User: The target is an IS200/IS605 family transposase from Streptomyces.

Target sequence: MAPSRPTGTPFELRVHLALTTRRRRLVLTSELLSLTEHTMREAARQLDAEVEEFHGHADHIHVTVSYPACVSVANLVKQLKGATARAIRRSRGTTENVWSMTYYAASAGAHSSAEFDQFVEHLAQPVNN

Starting antibody Fv, numbered sequentially along its heavy (H:) and light (L:) chains: VH: QVQLQESGPGLVKPSETLSLTCTVSGFSINDFLWHWVRQAPGKGLEWLGVIDVEGATIYNTPFTSRLTISVDTSKNQFSLKLSSVTAADTAVYYCARRDGFSLDHWGQGTLVTVSS VL: EIVLTQSPDFQSVTPKEKVTITCRASQSVFFLLHWYQQKPDQSPKLLIKHVSTLESGIPSRFSGSGSGTDFTLTINSLEAEDAATYYCQQGYDIQATFGQGTKLEIK

Backbone model:
Amino acid sequence: MAPSRPTGTPFELRVHLALTTRRRRLVLTSELLSLTEHTMREAARQLDAEVEEFHGHADHIHVTVSYPACVSVANLVKQLKGATARAIRRSRGTTENVWSMTYYAASAGAHSSAEFDQFVEHLAQPVNN
Amino acid sequence: QVQLQESGPGLVKPSETLSLTCTVSGFSINDFLWHWVRQAPGKGLEWLGVIDVEGATIYNTPFTSRLTISVDTSKNQFSLKLSSVTAADTAVYYCARRDGFSLDHWGQGTLVTVSS
Amino acid sequence: EIVLTQSPDFQSVTPKEKVTITCRASQSVFFLLHWYQQKPDQSPKLLIKHVSTLESGIPSRFSGSGSGTDFTLTINSLEAEDAATYYCQQGYDIQATFGQGTKLEIK
Repeated sequence: MAPSRPTGTPFELRVHLALTTRRRRLVLTSELLSLTEHTMREAARQLDAEVEEFHGHADHIHVTVSYPACVSVANLVKQLKGATARAIRRSRGTTENVWSMTYYAASAGAHSSAEFDQFVEHLAQPVNN
Repeated sequence: QVQLQESGPGLVKPSETLSLTCTVSGFSINDFLWHWVRQAPGKGLEWLGVIDVEGATIYNTPFTSRLTISVDTSKNQFSLKLSSVTAADTAVYYCARRDGFSLDHWGQGTLVTVSS
Repeated sequence: EIVLTQSPDFQSVTPKEKVTITCRASQSVFFLLHWYQQKPDQSPKLLIKHVSTLESGIPSRFSGSGSGTDFTLTINSLEAEDAATYYCQQGYDIQATFGQGTKLEIK
């Protein structure tokens, strides 16, 4: 008996992530941000997730990711940070991890109810891993 | 307890350079971003720029040709210089710490008047 | 450039009333919207970060709400000491962009 493959949006979750550089260094150039976005989109696909928005700054990035319910936010963040940190180290020729250990996450629902979105964003806080 | 204190001359002549120093006490300046913000009399808050612990800076666009922000980690200080000042640069100048994404600690502010 | 527009610019209020101040961003800033209080002749003080998180020592009569582009600061029972100018600030990008301010005075 083979399991039927689930379909559709009932398993889609969304999270808003922010990653900051170690020591808040202003080191993310436009070239590194492009590399980071490309790498992050590829890494997300490996988890059946999709980067919906990516916005980069000199010391941090903001990312909105849709992901399946079978993937935890902690594992999602671990994989995305890891892949992008490795790509940045190769590009810079350094051994230092660019990302701070702390990240910020706020869950957002699959639909746009203002009351639901407010509740989810109220829970946003920095998370160490 | 983090405390920030601005210091420098309160009166600067037109065309000269405004120079201020922010002294940070209670914490090291490492691991945070440090901002300058000003407020002209009766007006709102205007962001000037930011510096990291290694001296990298980003300035608000209108100020890129006149503004220099610097840091001295050995003195736990960061500084601002604004060249070629005019009366439009008269304001209260604040230094502030960015922790995460907000400015959680501010100095008392110092009024700088540009007048002949 | 992200522009923050506050409403109203000025409000004269009676003690014990509920006061609402709004901030609208020209693009989404997600949950990275913060509120500051500035009393006359003082520096700004962080009241609320991340839309709704009160800073330590801030009275519970202050609250914040909103998301994306539309945000609200509420004072549920105004006290005389709340007469001040209130600013919203976005932390989405590196610039610390502020709204134009909302001045509250006691009637």

Model: The structures and binding outcomes here are all predictions, with no experimental measurements behind them.

User: Does F to Y at position L:31 make the association with the target less stable?

Model: No, it is predicted to become more stable. In the first light-chain loop, L:F31 lies against target A106, E121 and A124, whereas tyrosine keeps A106 and meets L123 instead. The added hydroxyl may suit this partly polar surface, although it shows no hydrogen bond here. This candidate becomes the template.

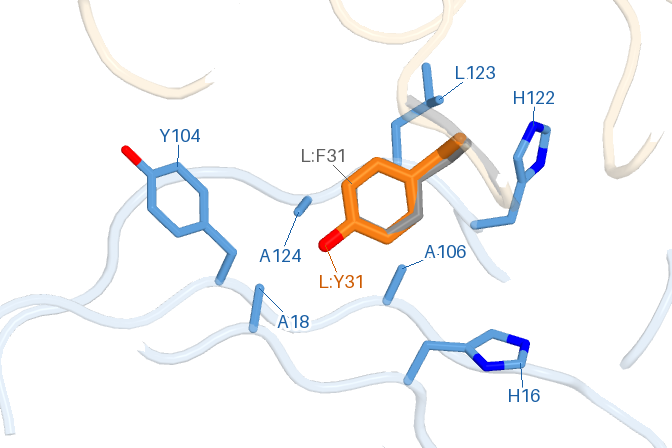
F to Y at position L:31 near target A106, L123 and A124, with the old side chain gray, the new one orange and target residues blue. Throughout, dashed lines are the polar contacts of just the one model drawn; only those that persist from model to model count as bonds in the text.

User: Are G to N at position H:100 and I to K at position L:94 together likely to hurt the interaction?

Model: Yes, they likely hurt it badly. In the template, the H:G100 backbone hydrogen-bonds to target R24, and L:I94 grazes target L26, H57, D59 and H60. The candidate cannot be placed reliably on the target, so its contacts are unknown and neither substitution can be singled out.

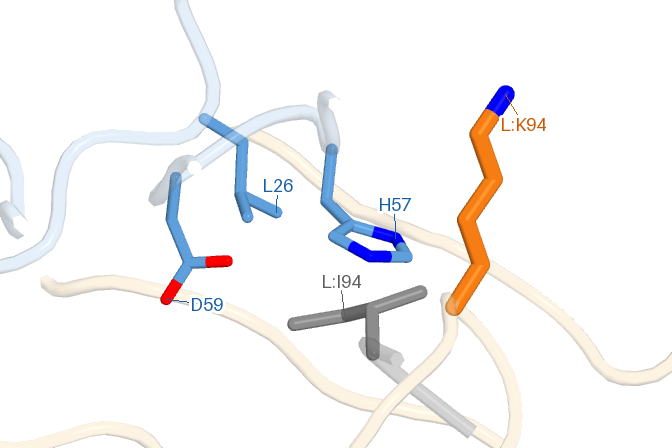
I to K at position L:94, laid onto the template's pose, with target L26, H57 and D59.

User: Is binding better after F to N at position H:101, or not?

Model: Not better; it is predicted to be far worse. From the third heavy-chain loop, H:F101 nestles against target A18, T20, H60, H62 and Y104. With asparagine, no dependable binding arrangement emerges. A small polar amide probably cannot replace a broad hydrophobic ring on these strands.

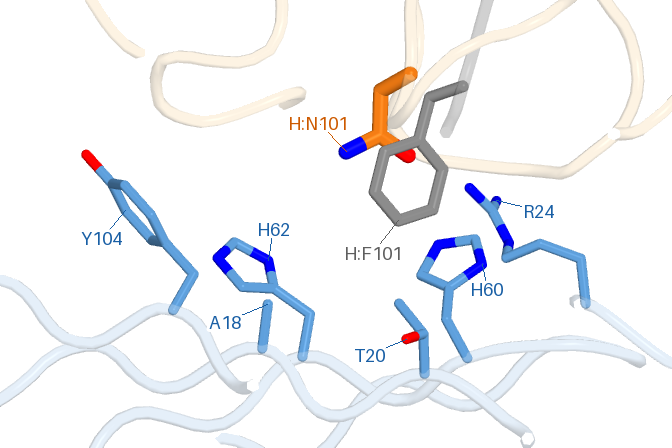
F to N at position H:101, with target A18, T20, H60, H62 and Y104.

User: How does G to S at position L:91 affect binding?

Model: Negatively, by prediction, so glycine stays. Both residues only brush target H60 from the third light-chain loop, and the contacts do not explain the loss.

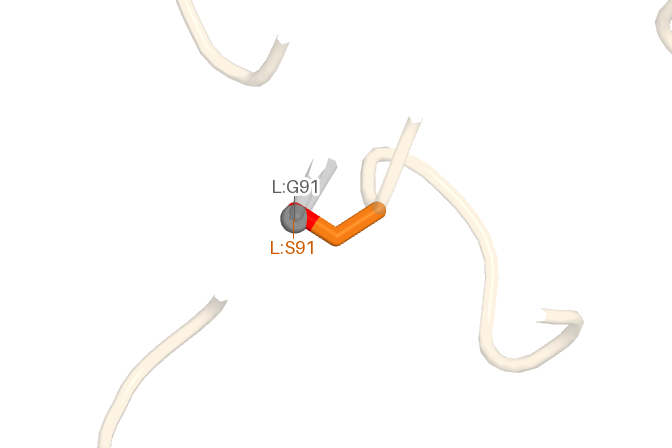
G to S at position L:91, with no target residue close enough to draw.

User: Does Y to T at position L:92 make the association less stable?

Model: No, predicted stability is about the same. L:Y92 hydrogen-bonds to target H55 and rests against H55, H57 and H62. Threonine gives up those contacts but keeps the backbone hydrogen bonds to target H57, H60 and H62. New packing may compensate: L:F30 meets target H55, L:Y31 meets H16, and L:H50 meets F119. The template is unchanged.

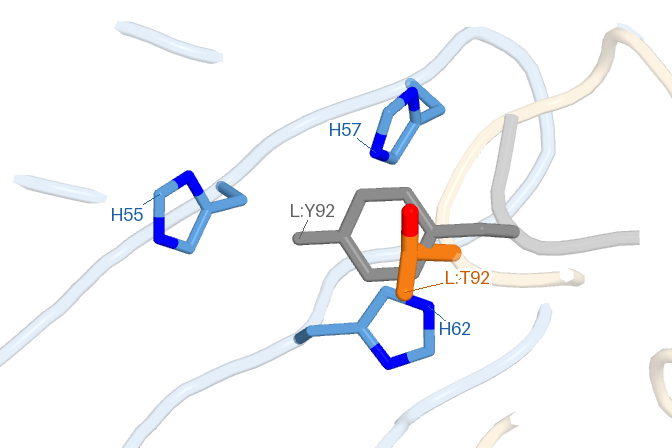
Y to T at position L:92, with target H55, H57 and H62.

User: Is Y to W at position L:92 likely to hurt the interaction?

Model: No, it is expected to stay much the same. Tryptophan preserves the backbone bonds and the packing against target H55 and H62. It reaches target H16 but loses the H57 packing and the hydrogen bond to H55, perhaps an even trade. It is not adopted.

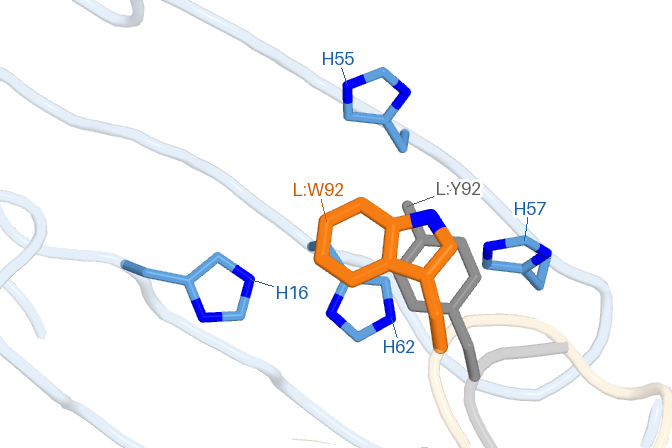
Y to W at position L:92, with target H16, H55, H57 and H62.

User: Is binding better after Y to F at position L:92, or not?

Model: Better, yes, in the prediction. Removing the hydroxyl costs the hydrogen bond to target H55, but the ring still lies against H55, H57 and H62, and the backbone bonds persist. Elsewhere, L:Y31 and L:H50 gain packing against target F119, while H:D31 loses its salt bridge to target R23. The hydroxyl seems dispensable, and the benefit may lie partly in that wider adjustment. This candidate is the new template.

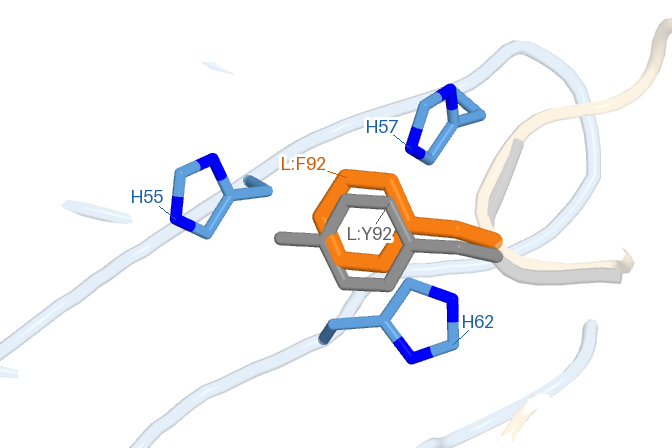
Y to F at position L:92, with target H55, H57 and H62.

User: What's the effect of F to Y at position H:101 on binding?

Model: Negative, with a large predicted loss. Tyrosine keeps phenylalanine's contacts with target A18, T20 and H60 but loses H62, Y104 and F119. L:Y31 and L:H50 also part from target F119, although the H:D31 salt bridge returns. The site apparently accommodates an extra hydroxyl poorly, so phenylalanine stays.

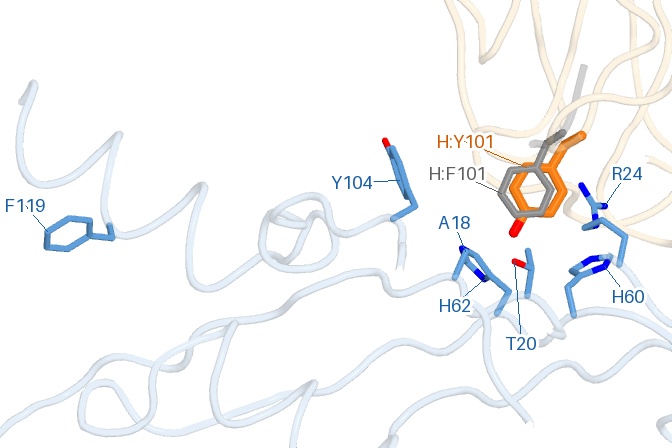
F to Y at position H:101, with target A18, T20, H60, H62, Y104 and F119.

User: Do A to M at position H:56 and G to L at position L:91 make the association less stable?

Model: Yes, it is predicted to be far less stable. H:M56 touches target L26 as alanine does, and L:L91 only skims target H60. L:F92 loses its backbone bond to target H62 and L:H50 leaves F119, although H:D31 regains target R23 and L:D93 hydrogen-bonds to H57. Given the serine result, a side chain at L:91 may disturb the loop, but these substitutions are not tested separately. Neither is kept.

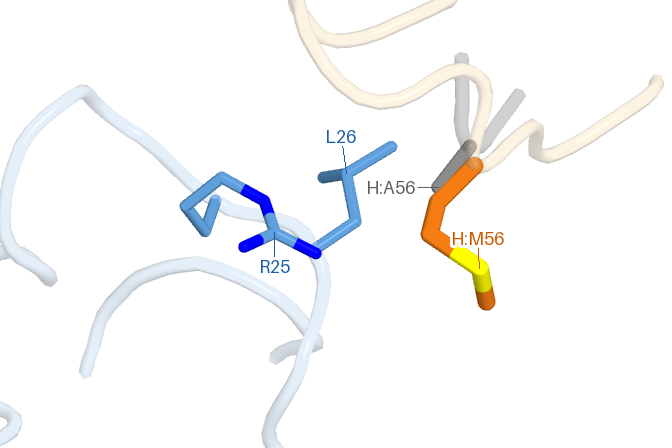
A to M at position H:56, with target R25 and L26.

User: Are F to N at position L:30 and F to Q at position L:92 likely to hurt the interaction?

Model: Yes, the expected damage is large. L:F30 leans on target H16, whereas asparagine finds no lasting partner. L:Q92 retains the backbone bonds and contact with target H62, but loses the packing against H55 and H57. L:Y31 also leaves target F119, while H:D31 regains R23. Losing both rings probably leaves these histidines poorly covered, though each substitution's share is unknown.

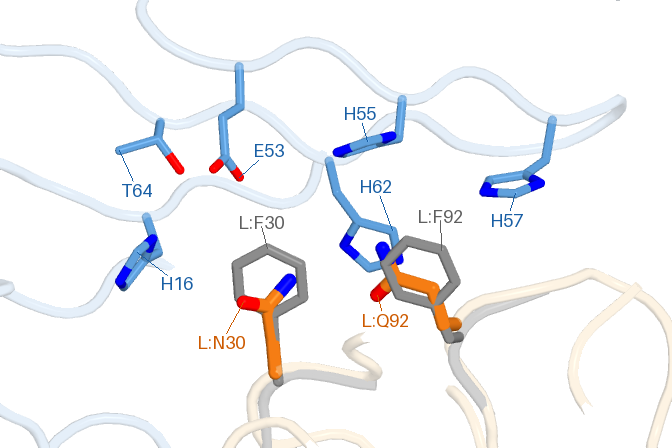
F to N at position L:30 and F to Q at position L:92, with target H16, H55, H57 and H62.

User: Is binding better after F to L at position L:92, or not?

Model: No, the modelled binding is far worse. Leucine still touches target H62 but loses the backbone bond to it, along with the packing against H55 and H57. L:Y31 and L:H50 both lose target F119. Since threonine is tolerated in place of tyrosine, the trouble may be the disturbed backbone bonding and neighboring contacts more than the missing ring. L:F92 stays.

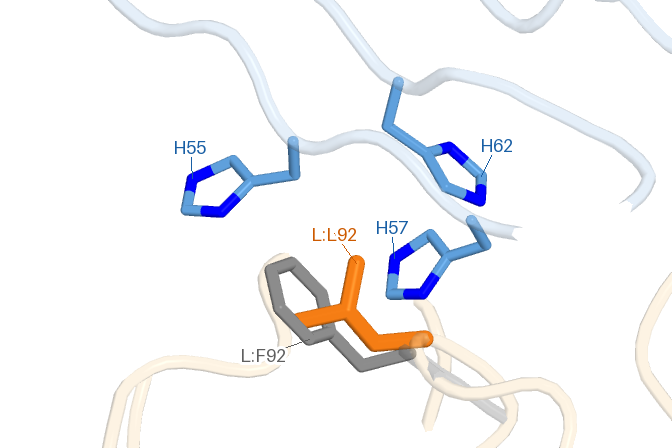
F to L at position L:92, with target H55, H57 and H62.

User: What's the effect of G to M at position H:100 on binding?

Model: Neutral, as computed. The backbone bond to target R24 survives, methionine adds contact with target Y104, and the H:D31 salt bridge returns. There appears to be room for a side chain here, but it brings no clear benefit, and the template keeps glycine.

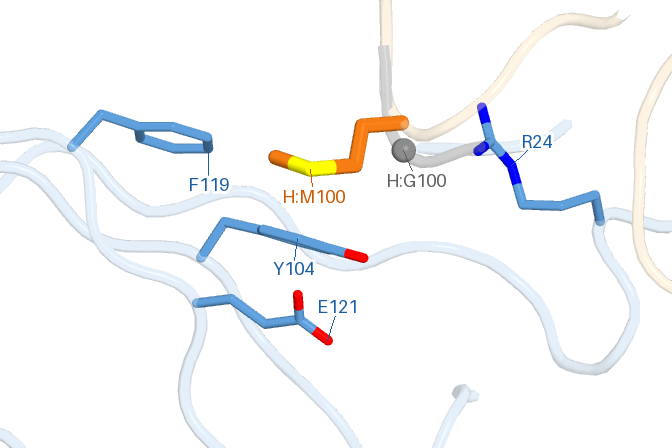
G to M at position H:100, with target R24, Y104 and F119.

User: Do R to L at position H:98 and V to I at position L:29 make the association less stable?

Model: No, predicted stability rises. H:R98 puts a positive charge near the positive target R24, while neutral leucine only grazes it. H:D31 also regains its salt bridge to target R23. Neither residue at L:29 makes sustained contact with the target. Relief of repulsion is a plausible reason, although no candidate isolates it. Both substitutions enter the template.

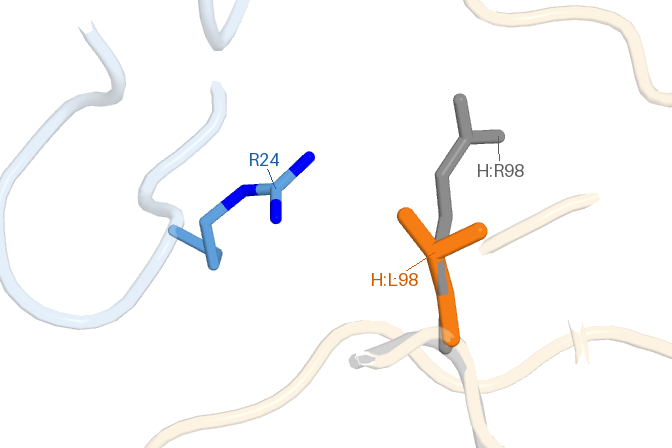
R to L at position H:98, with target R24.

User: Is V to L at position H:53 likely to hurt the interaction?

Model: No, the prediction is about the same. In the second heavy-chain loop, valine just reaches target R23 and R25. The longer leucine settles against R23, and H:E54 gains a salt bridge to R25. These additions yield no clear advantage, so valine stays.

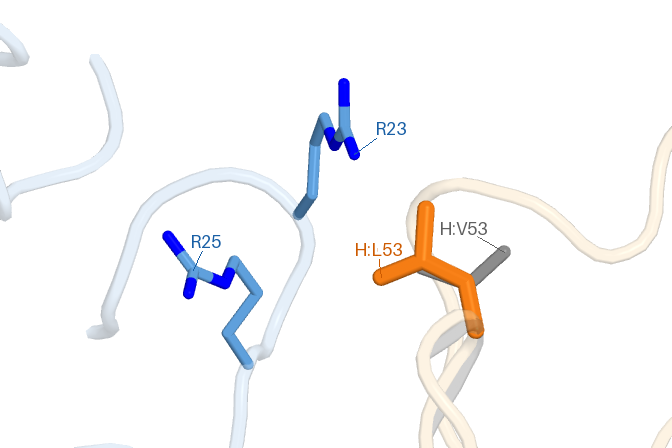
V to L at position H:53, with target R23 and R25.

User: Is binding better after H to F at position L:50, or not?

Model: Not better; it is predicted to be essentially unchanged. L:H50, in the second light-chain loop, lies against target Y104 and F119 and hydrogen-bonds to the F119 backbone. Phenylalanine keeps only Y104, and the contacts do not explain why that costs so little. Histidine is retained.

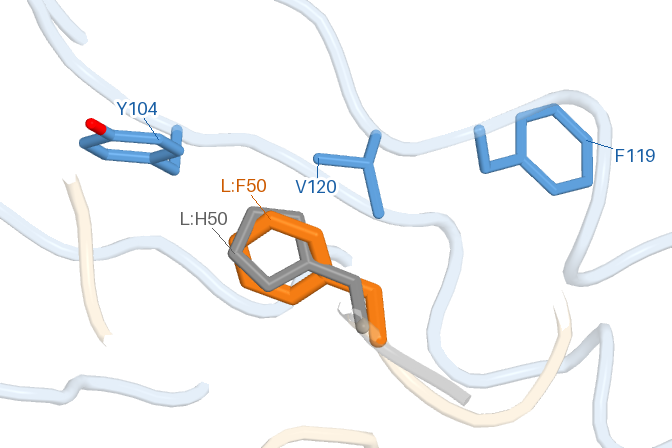
H to F at position L:50, with target Y104, F119 and V120.

User: What's the effect of T to S at position L:53?

Model: Neutral, by prediction. Both residues carry a hydroxyl and both hydrogen-bond to target Q118, suggesting that threonine's methyl group matters little. The template stands.

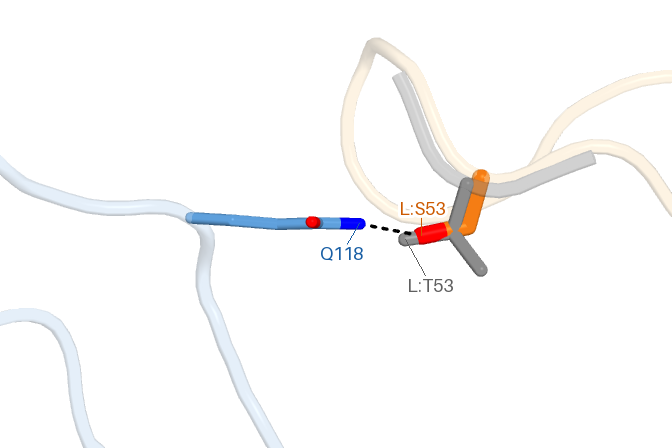
T to S at position L:53, with target Q118.

User: Which design is best overall?

Model: It carries F to Y at position L:31, Y to F at position L:92, R to L at position H:98 and V to I at position L:29. It is predicted to bind far better than the starting design, with a confidently modelled interface.

Its sequence: VH: QVQLQESGPGLVKPSETLSLTCTVSGFSINDFLWHWVRQAPGKGLEWLGVIDVEGATIYNTPFTSRLTISVDTSKNQFSLKLSSVTAADTAVYYCARLDGFSLDHWGQGTLVTVSS VL: EIVLTQSPDFQSVTPKEKVTITCRASQSIFYLLHWYQQKPDQSPKLLIKHVSTLESGIPSRFSGSGSGTDFTLTINSLEAEDAATYYCQQGFDIQATFGQGTKLEIK

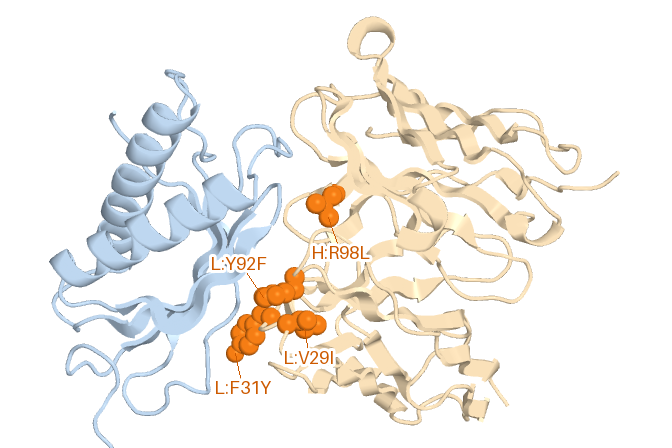
The final complex, with the target pale blue, the binder pale orange and side chains that differ from the start as orange spheres.

User: What does this target want from a binder?

Model: The predictions favor phenylalanine at H:101, covering the target's strands around A18, H62 and Y104, and at L:92, with its backbone bonded to target H57, H60 and H62. They also favor tyrosine at L:31, which in the final design lies along target A106 and F116 to F119 and hydrogen-bonds to the F116 backbone.

The target's R23 to L26 loop is met by acidic H:D31, H:D52 and H:E54 and by nonpolar H:L33, H:A56 and H:I58, though none is tested alone. An uncharged H:98 appears to suit this positive patch. H:53, H:100, L:50 and L:53 each tolerate a substitution without clear gain.

The predictions argue against asparagine or tyrosine at H:101, leucine at L:92, swapping both the L:30 and L:92 rings for amides, pairing H:N100 with L:K94, and replacing glycine at L:91.